Designing a minibinder for the edge of a thiamine-binding protein

An exposed beta strand poses a particular chemical problem: its backbone offers hydrogen bonds, but a partner must also accommodate the greasy and charged side chains around it. Our target, a thiamine-binding protein domain-containing protein from Bacillaceae, presented such a strand beside a helix.

Target sequence: MALLEISVAPIGTTQTSMSHFVTNAIRLAEKEGFKYHVGPTSTVFEGDVDELFELARDIHTGALKNGSDRVVTNIKIEDREDNALTIDGQVNEVKRSIG

Starting binder, 66 residues: SSLIAEVVLYSEGDRTYLIIDSPSRRFRDGVADMFRRSPRFRLRPLYRDDRTRIYELTIRSERRRR

This is the structural model for those sequences.
């Protein structure tokens, strides 16, 4: 299991709200069966690394079809061999580190 | 151990660039191969070193099928 964080940003257009990109990402993730967490500037998905990147690719190309002329998509992938990465696990680890 | 990769897709007009930054050759090659497996996409290499690959990515709106 891996974590993939994605953010999609249109650049230099009279663009509609970011909620369209988030909605598209969620709809694709639910159709494909991925667990996800929506953050304020990015969304994290949990799943197999190859399937997650195909989802990210589809999210980016979907943003292009919505009429955005300039789109930047940032993707971070983390995969651990010794532990399954989960969204809740990563959040709890950070919370413990803050104390 | 863990594997971390950063990938940027940047599109402007009909041009798209794929930037892959990872210490893992497996991730770099795997990401590129994912695009190559589909006839929707065509990659043209622009740059490579031990951590980074940059491609120009052509995205076709219509594809032939077999």
């Amino acid at each position: 299991m891996a974590l993939l964080e994605i953010s999609v940003a249109p650049i230099g257009t009279t663009q509609t709200s970011m909620s369209h990109f988030v909605t598209n990402a969620i709809r694709l993730a639910e159709k494909e069966g991925f667990k996800y967490h929506v953050g304020p500037t990015s969304t994290v998905f949990e799943g197999d690394v190859d399937e997650l990147f195909e989802l990210a690719r589809d999210i980016h190309t979907g943003a292009l079809k919505n009429g955005s002329d300039r789109v930047v998509t940032n993707i971070k992938i983390e995969d651990r061999e010794d532990n399954a990465l989960t969204i809740d696990g990563q959040v709890n680890e950070v919370k413990r580190s803050i104390g | 151990s863990s594997l971390i990769a950063e990938v940027v897709l940047y599109s402007e007009g009909d041009r798209t660039y794929l930037i892959i930054d990872s210490p893992s050759r497996r991730f770099r090659d795997g990401v590129a191969d994912m695009f190559r497996r589909s006839p929707r996409f065509r990659l043209r290499p622009l740059y490579r070193d031990d951590r980074t690959r940059i491609y120009e990515l052509t995205i076709r709106s219509e594809r032939r099928r077999r």

The binder's first strand ran along the target from D69 to E81, while its helix and nearby residues faced the target's helix around F53, R57 and T61. All structures and binding changes here were computed, and none was confirmed by measurement.

The first candidate was S2R+R40F+F41W. The binder's S2 lay against the target's R80, R40 sat near the like-charged K65, and F41 touched R57 and T61. This variant was predicted to associate more readily than the starting design, and all three edits were kept. R2 added a salt bridge to the target's E78, F40 rested on T61, and W41 reached L64. Gaining an attraction and removing a repulsion may both have helped.

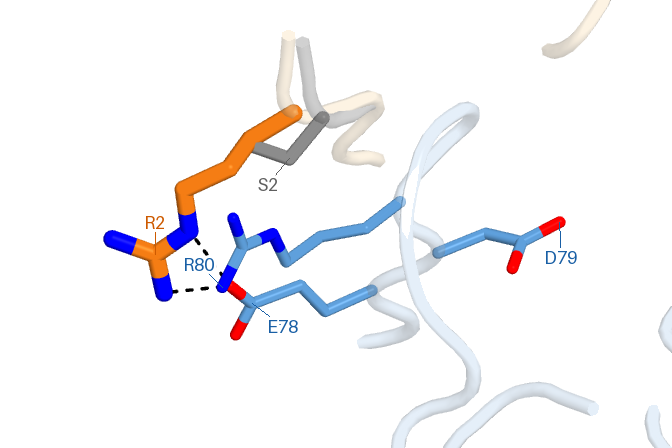
S2R beside the target's E78, D79 and R80, with the old side chain gray, the new one orange and target residues blue. Only one of the repeated predictions is pictured each time, with dashes for its possible hydrogen bonds; a bond that most other predictions lack is treated as absent in the text.

Next came S1A+S11R. The binder's S1 hydrogen-bonded to the target's E81, while strand residue S11 hydrogen-bonded to H60, touched L64 and paired with the backbone of V71. Predicted binding weakened sharply relative to the best design so far. No reliable pose emerged. Arginine may be too long for the serine's niche.

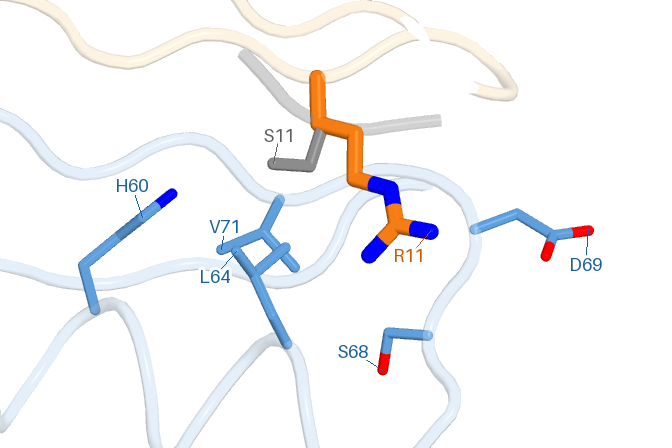
S11R near the target's H60, L64 and V71.

Y10F+S11R paired the same arginine with an edit to Y10, which hydrogen-bonded to the target's R70 and lay on V72. It was predicted to be a much weaker binder, again without a convincing pose. The shared S11R was the natural suspect, although it was never tested alone.

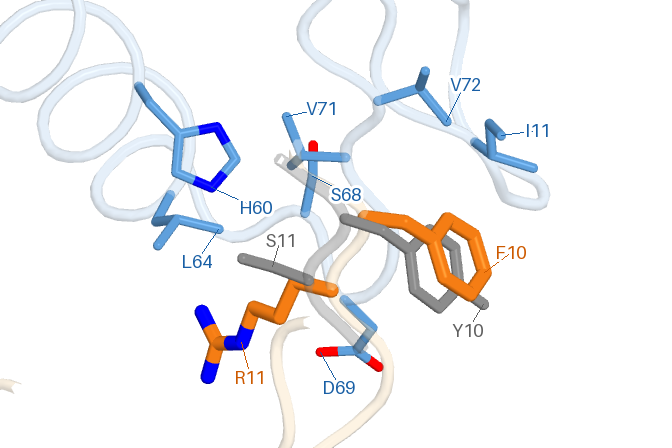
Y10F+S11R near the target's H60, L64, V71 and V72.

In A5L+G13A+F40W, the binder's A5 and G13 had made backbone bonds to the target's I77 and D69, and F40 had touched T61. Modelled recognition was poorer. The backbone bonds survived and L5 reached the target's F53, but W40 found no steady contact. Crowding at position 5 was one possible cause.

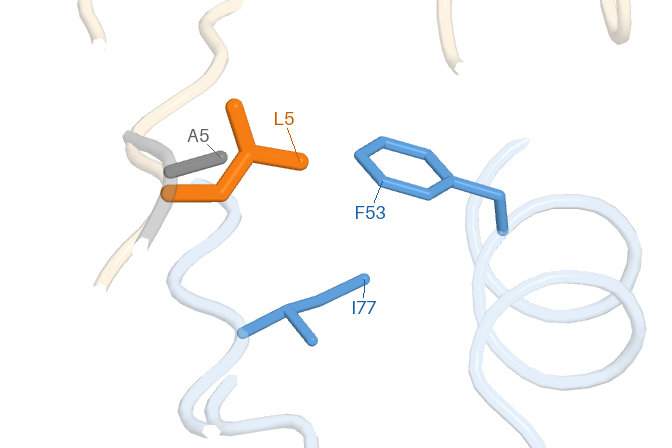
A5L beside the target's F53 and I77.

L3E+F27L changed strand residue L3, which paired with the target's D79 and touched E81, and helix residue F27, which leaned on V49. The edits were predicted to strengthen binding and were carried forward. E3 kept the backbone bond but sat near the like-charged E81, L27 only grazed V49 and F53, and the binder's A5 settled against I77. These contacts did not readily explain the gain.

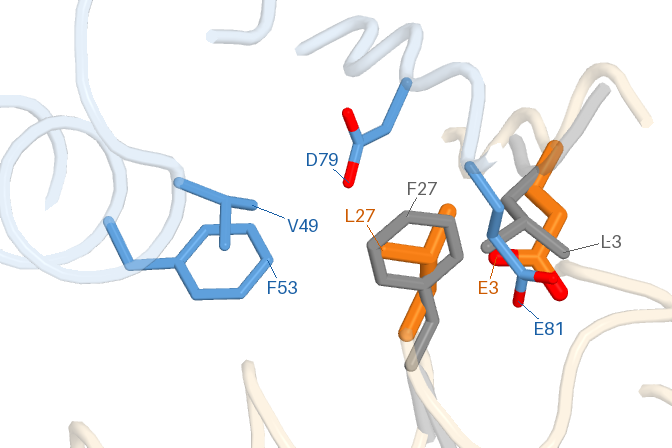
L3E+F27L near the target's V49, F53, D79 and E81.

G13Q+F40I edited two loop residues: G13, bonded to the backbone of the target's D69, and F40, now resting on T61 and K65. It neither helped nor hurt predicted binding and was not kept. Q13 preserved the bond while I40 lost steady contact, suggesting that the ring at position 40 was dispensable.

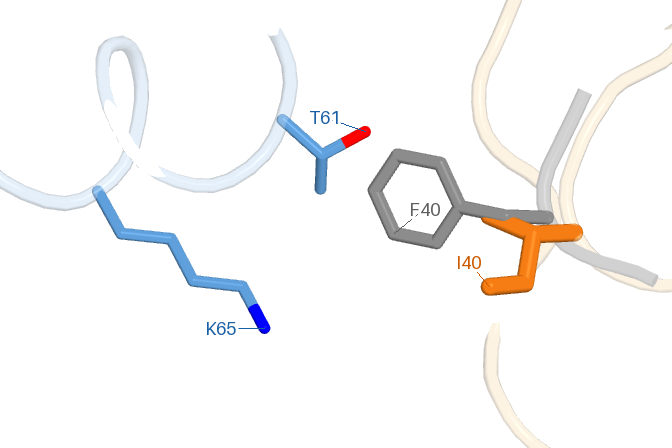
F40I beside the target's T61 and K65.

E6D+L27V shortened two side chains with only glancing contacts, E6 to the target's I75 and K76, and L27 to V49 and F53. The variant was expected to associate far less readily than the best design so far. D6 remained marginal, V27 lost touch with the target, and the binder's I4 came off K76. Shorter residues may have left the interface underfilled.

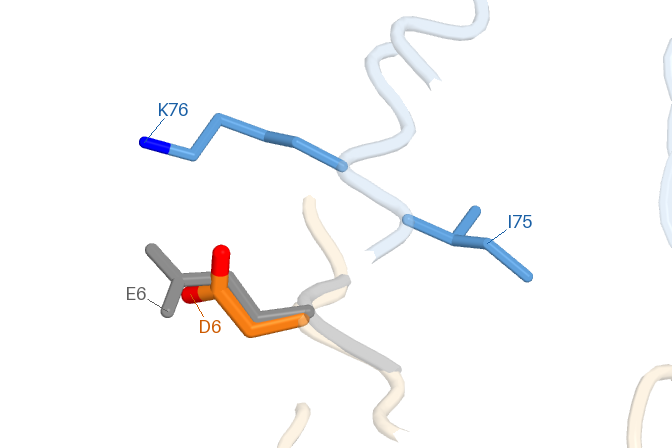
E6D beside the target's I75 and K76.

L9R+L27N revisited L27 and replaced strand residue L9, which lay against the target's H60 and paired with T73. Computed binding fell steeply, and the model could not place the binder with confidence. Putting polar groups in these greasy positions probably carried a cost for shedding water.

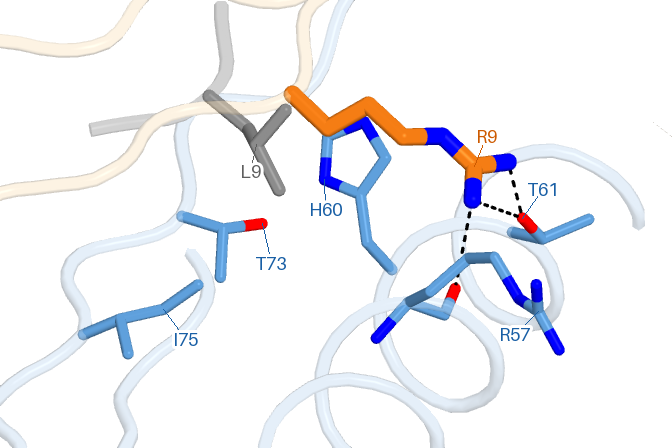
L9R near the target's R57, H60, T61, T73 and I75.

L9F+L27M offered larger hydrophobic residues at the same two positions, by the target's H60 and F53. This was predicted to be a far weaker binder. F9 touched the target's H60 and T73, and M27 reached V49, F53 and I77, but the binder's A5 lost its packing on I77. The added bulk may have disturbed the fit between the strands.

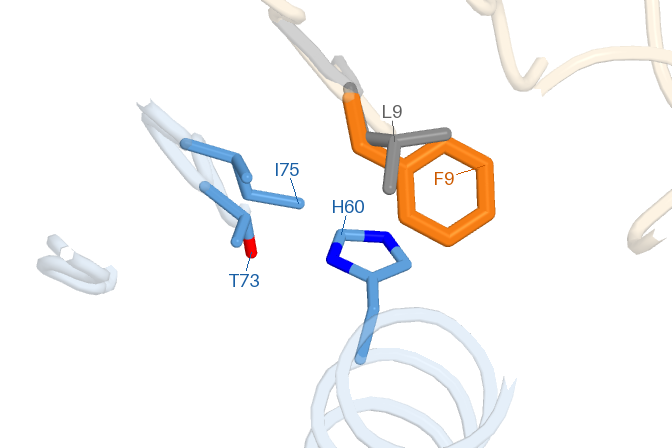
L9F beside the target's H60, T73 and I75.

E6Y+M34A changed E6, which brushed the target's K76, and helix residue M34, which covered F53, E54 and R57. Modelled recognition was better, and both edits joined the best design so far. Y6 lay against K76, while A34 still touched F53 and E54 and kept a backbone bond to R57. The binder's R37 gained a salt bridge to E54. A ring suits lysine's long carbon chain, and alanine may have let the helix settle, but their contributions were not separated.

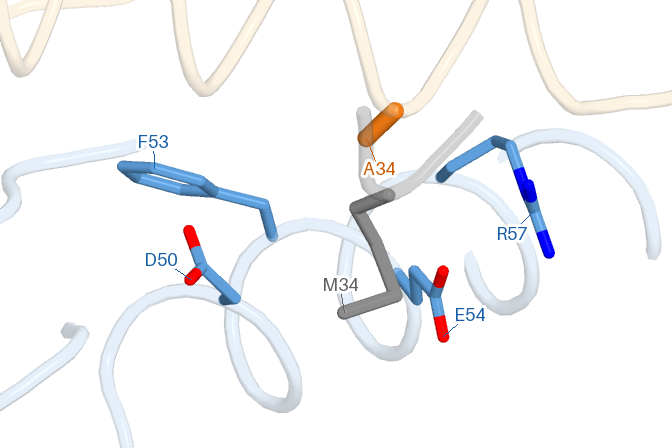
M34A near the target's D50, F53, E54 and R57.

L9I+D33N+R48K combined an edit to L9, against the target's H60, with two at residues lacking steady target contact. Predicted binding stayed about the same, so none was kept. I9 touched H60, T73 and I75, while N33 and K48 stayed unengaged. An isomer of leucine apparently fitted the space.

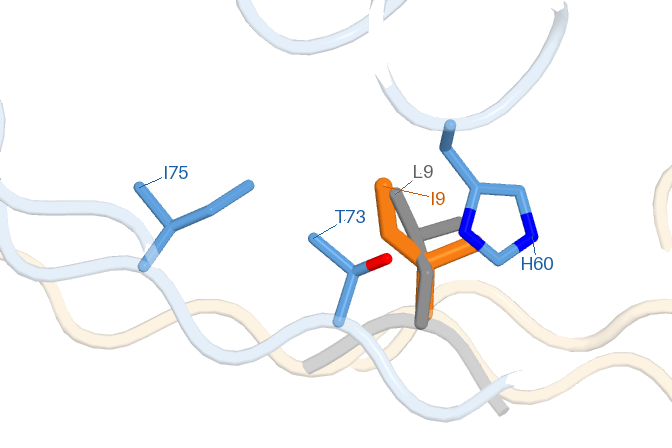
L9I beside the target's H60, T73 and I75.

In G30A+S61P, helix residue G30 had skimmed the target's F53 and loop residue S61 had no lasting contact. The pair made little difference to computed binding and was set aside. A30 met F53 and the binder's L27 met V49, a reminder that extra contact need not bring a gain.

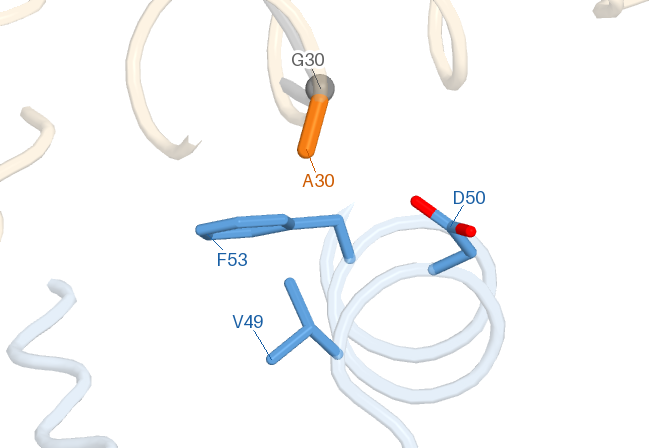
G30A near the target's V49, D50 and F53.

V8N+E12R+I54S altered V8, which grazed the target's strand around N74, E12, which formed a salt bridge with R70, and I54, which had no steady contact. The variant was predicted to associate about as readily as the best design so far and was not adopted. N8 hydrogen-bonded to N74, and R12 lay against R70 despite their like charges. Either the salt bridge mattered little or the other edits offset its loss.

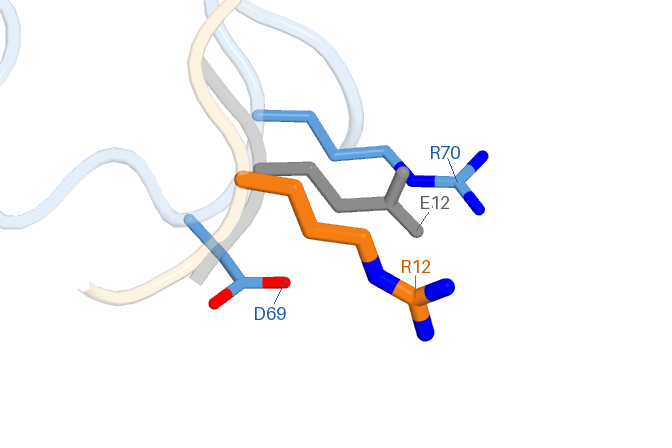
E12R beside the target's D69 and R70.

A5W+T52L replaced A5, which both paired with and touched the target's I77, and T52, which was unengaged. Predicted binding weakened greatly. W5 kept the same contacts and L52 made none, so the contacts offered no explanation. Together with the A5L candidate, however, this suggested limited room at position 5.

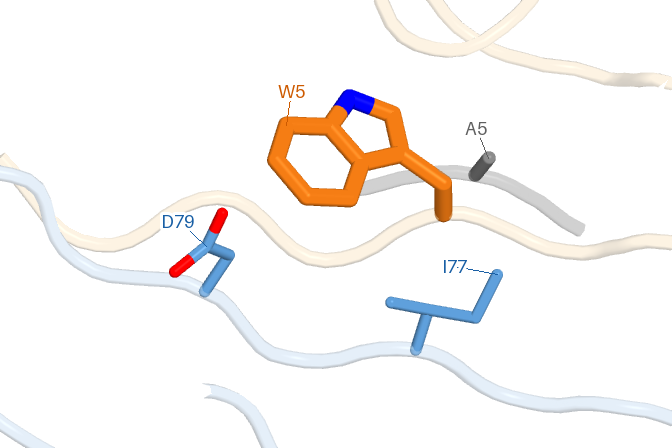
A5W beside the target's I77 and D79.

L9I+R63F returned to L9, by the target's H60, and changed R63, a loop residue without steady contact. It was modelled as a comparably effective binder and was not retained. I9 again reached the target's T73 and I75, and the binder's S1 made a backbone bond to E81. Isoleucine again seemed tolerated.

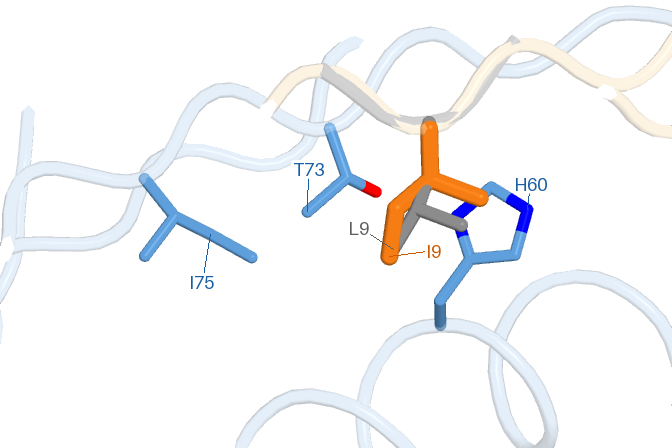
L9I near the target's H60, T73 and I75.

S1I+V7H+S11Y changed S1, loosely beside the target's E81, V7, paired with and resting on I75, and S11, bonded to H60 and V71. Predicted recognition was much poorer. Y11 touched L64 and D69 but lost the serine's hydrogen bonds, and the binder's positions 3, 7 and 13 also lost their backbone bonds. Bulk at 7 or 11 may have pried the strands apart.

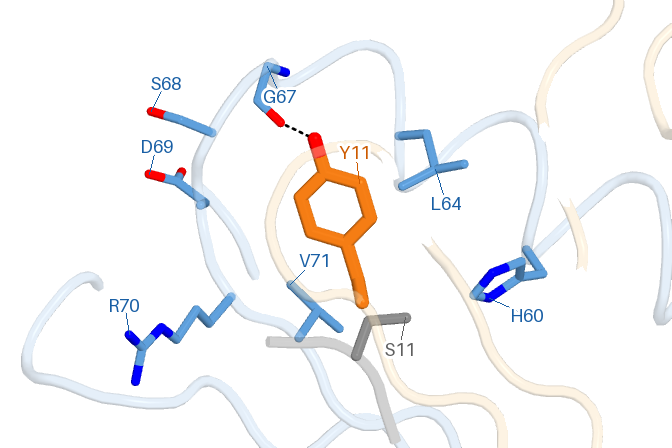
S11Y near the target's H60, L64, D69 and V71.

Y10L+S11F+L27A replaced Y10, on the target's R70 and V72, S11, by H60 and L64, and L27, at the fringe of F53. The edits were predicted to weaken binding severely, and no dependable pose was found. Every larger residue tried at position 11 had fared badly, though always alongside other edits.

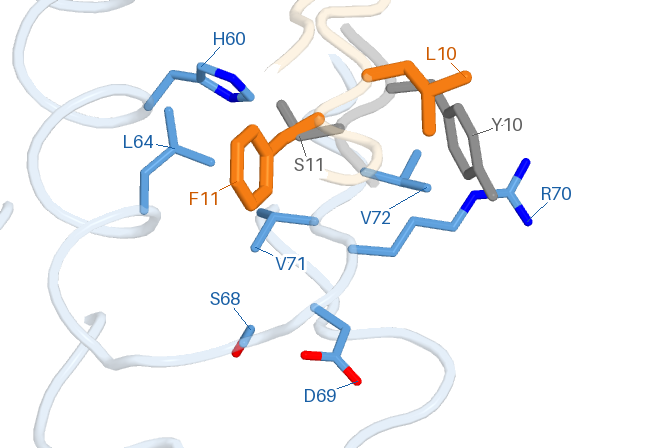
Y10L+S11F near the target's H60, L64, R70 and V72.

The best design overall carried S2R+L3E+E6Y+F27L+M34A+R40F+F41W. It was predicted to bind far better than the start, with a confidently modelled interface.

Final binder: SREIAYVVLYSEGDRTYLIIDSPSRRLRDGVADAFRRSPFWRLRPLYRDDRTRIYELTIRSERRRR

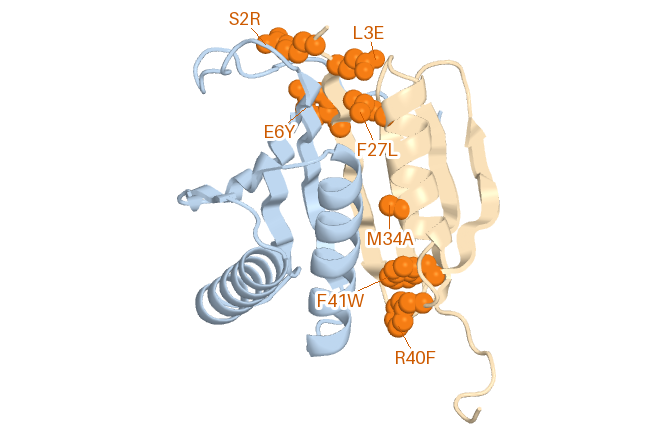
The final complex, with the target pale blue, the binder pale orange and side chains that differ from the start as orange spheres.

Above all, the predictions favored unbroken backbone pairing from binder positions 3, 5, 7, 9, 11 and 13 to the target's D79, I77, I75, T73, V71 and D69. Along that strand they favored modest side chains: alanine at 5, valine at 7, leucine or isoleucine at 9, and serine at 11 to hydrogen-bond with the target's H60. Large or charged replacements at these four positions were the ones to avoid, with the caveat that no edit was tested alone.

Around that core, the predictions favored arginine at binder position 2 for the target's E78, and tyrosines at 6 and 10 for K76 and R70. In the binder's helix, they favored leucine at 27, compact hydrophobic residues at 31 and 34 against the target's F53, and arginines at 26 and 37 for D79 and E54. The preferred design also had tryptophan at 41 against the target's R57, T61 and L64, and an uncharged residue at 40 rather than a positive charge beside K65.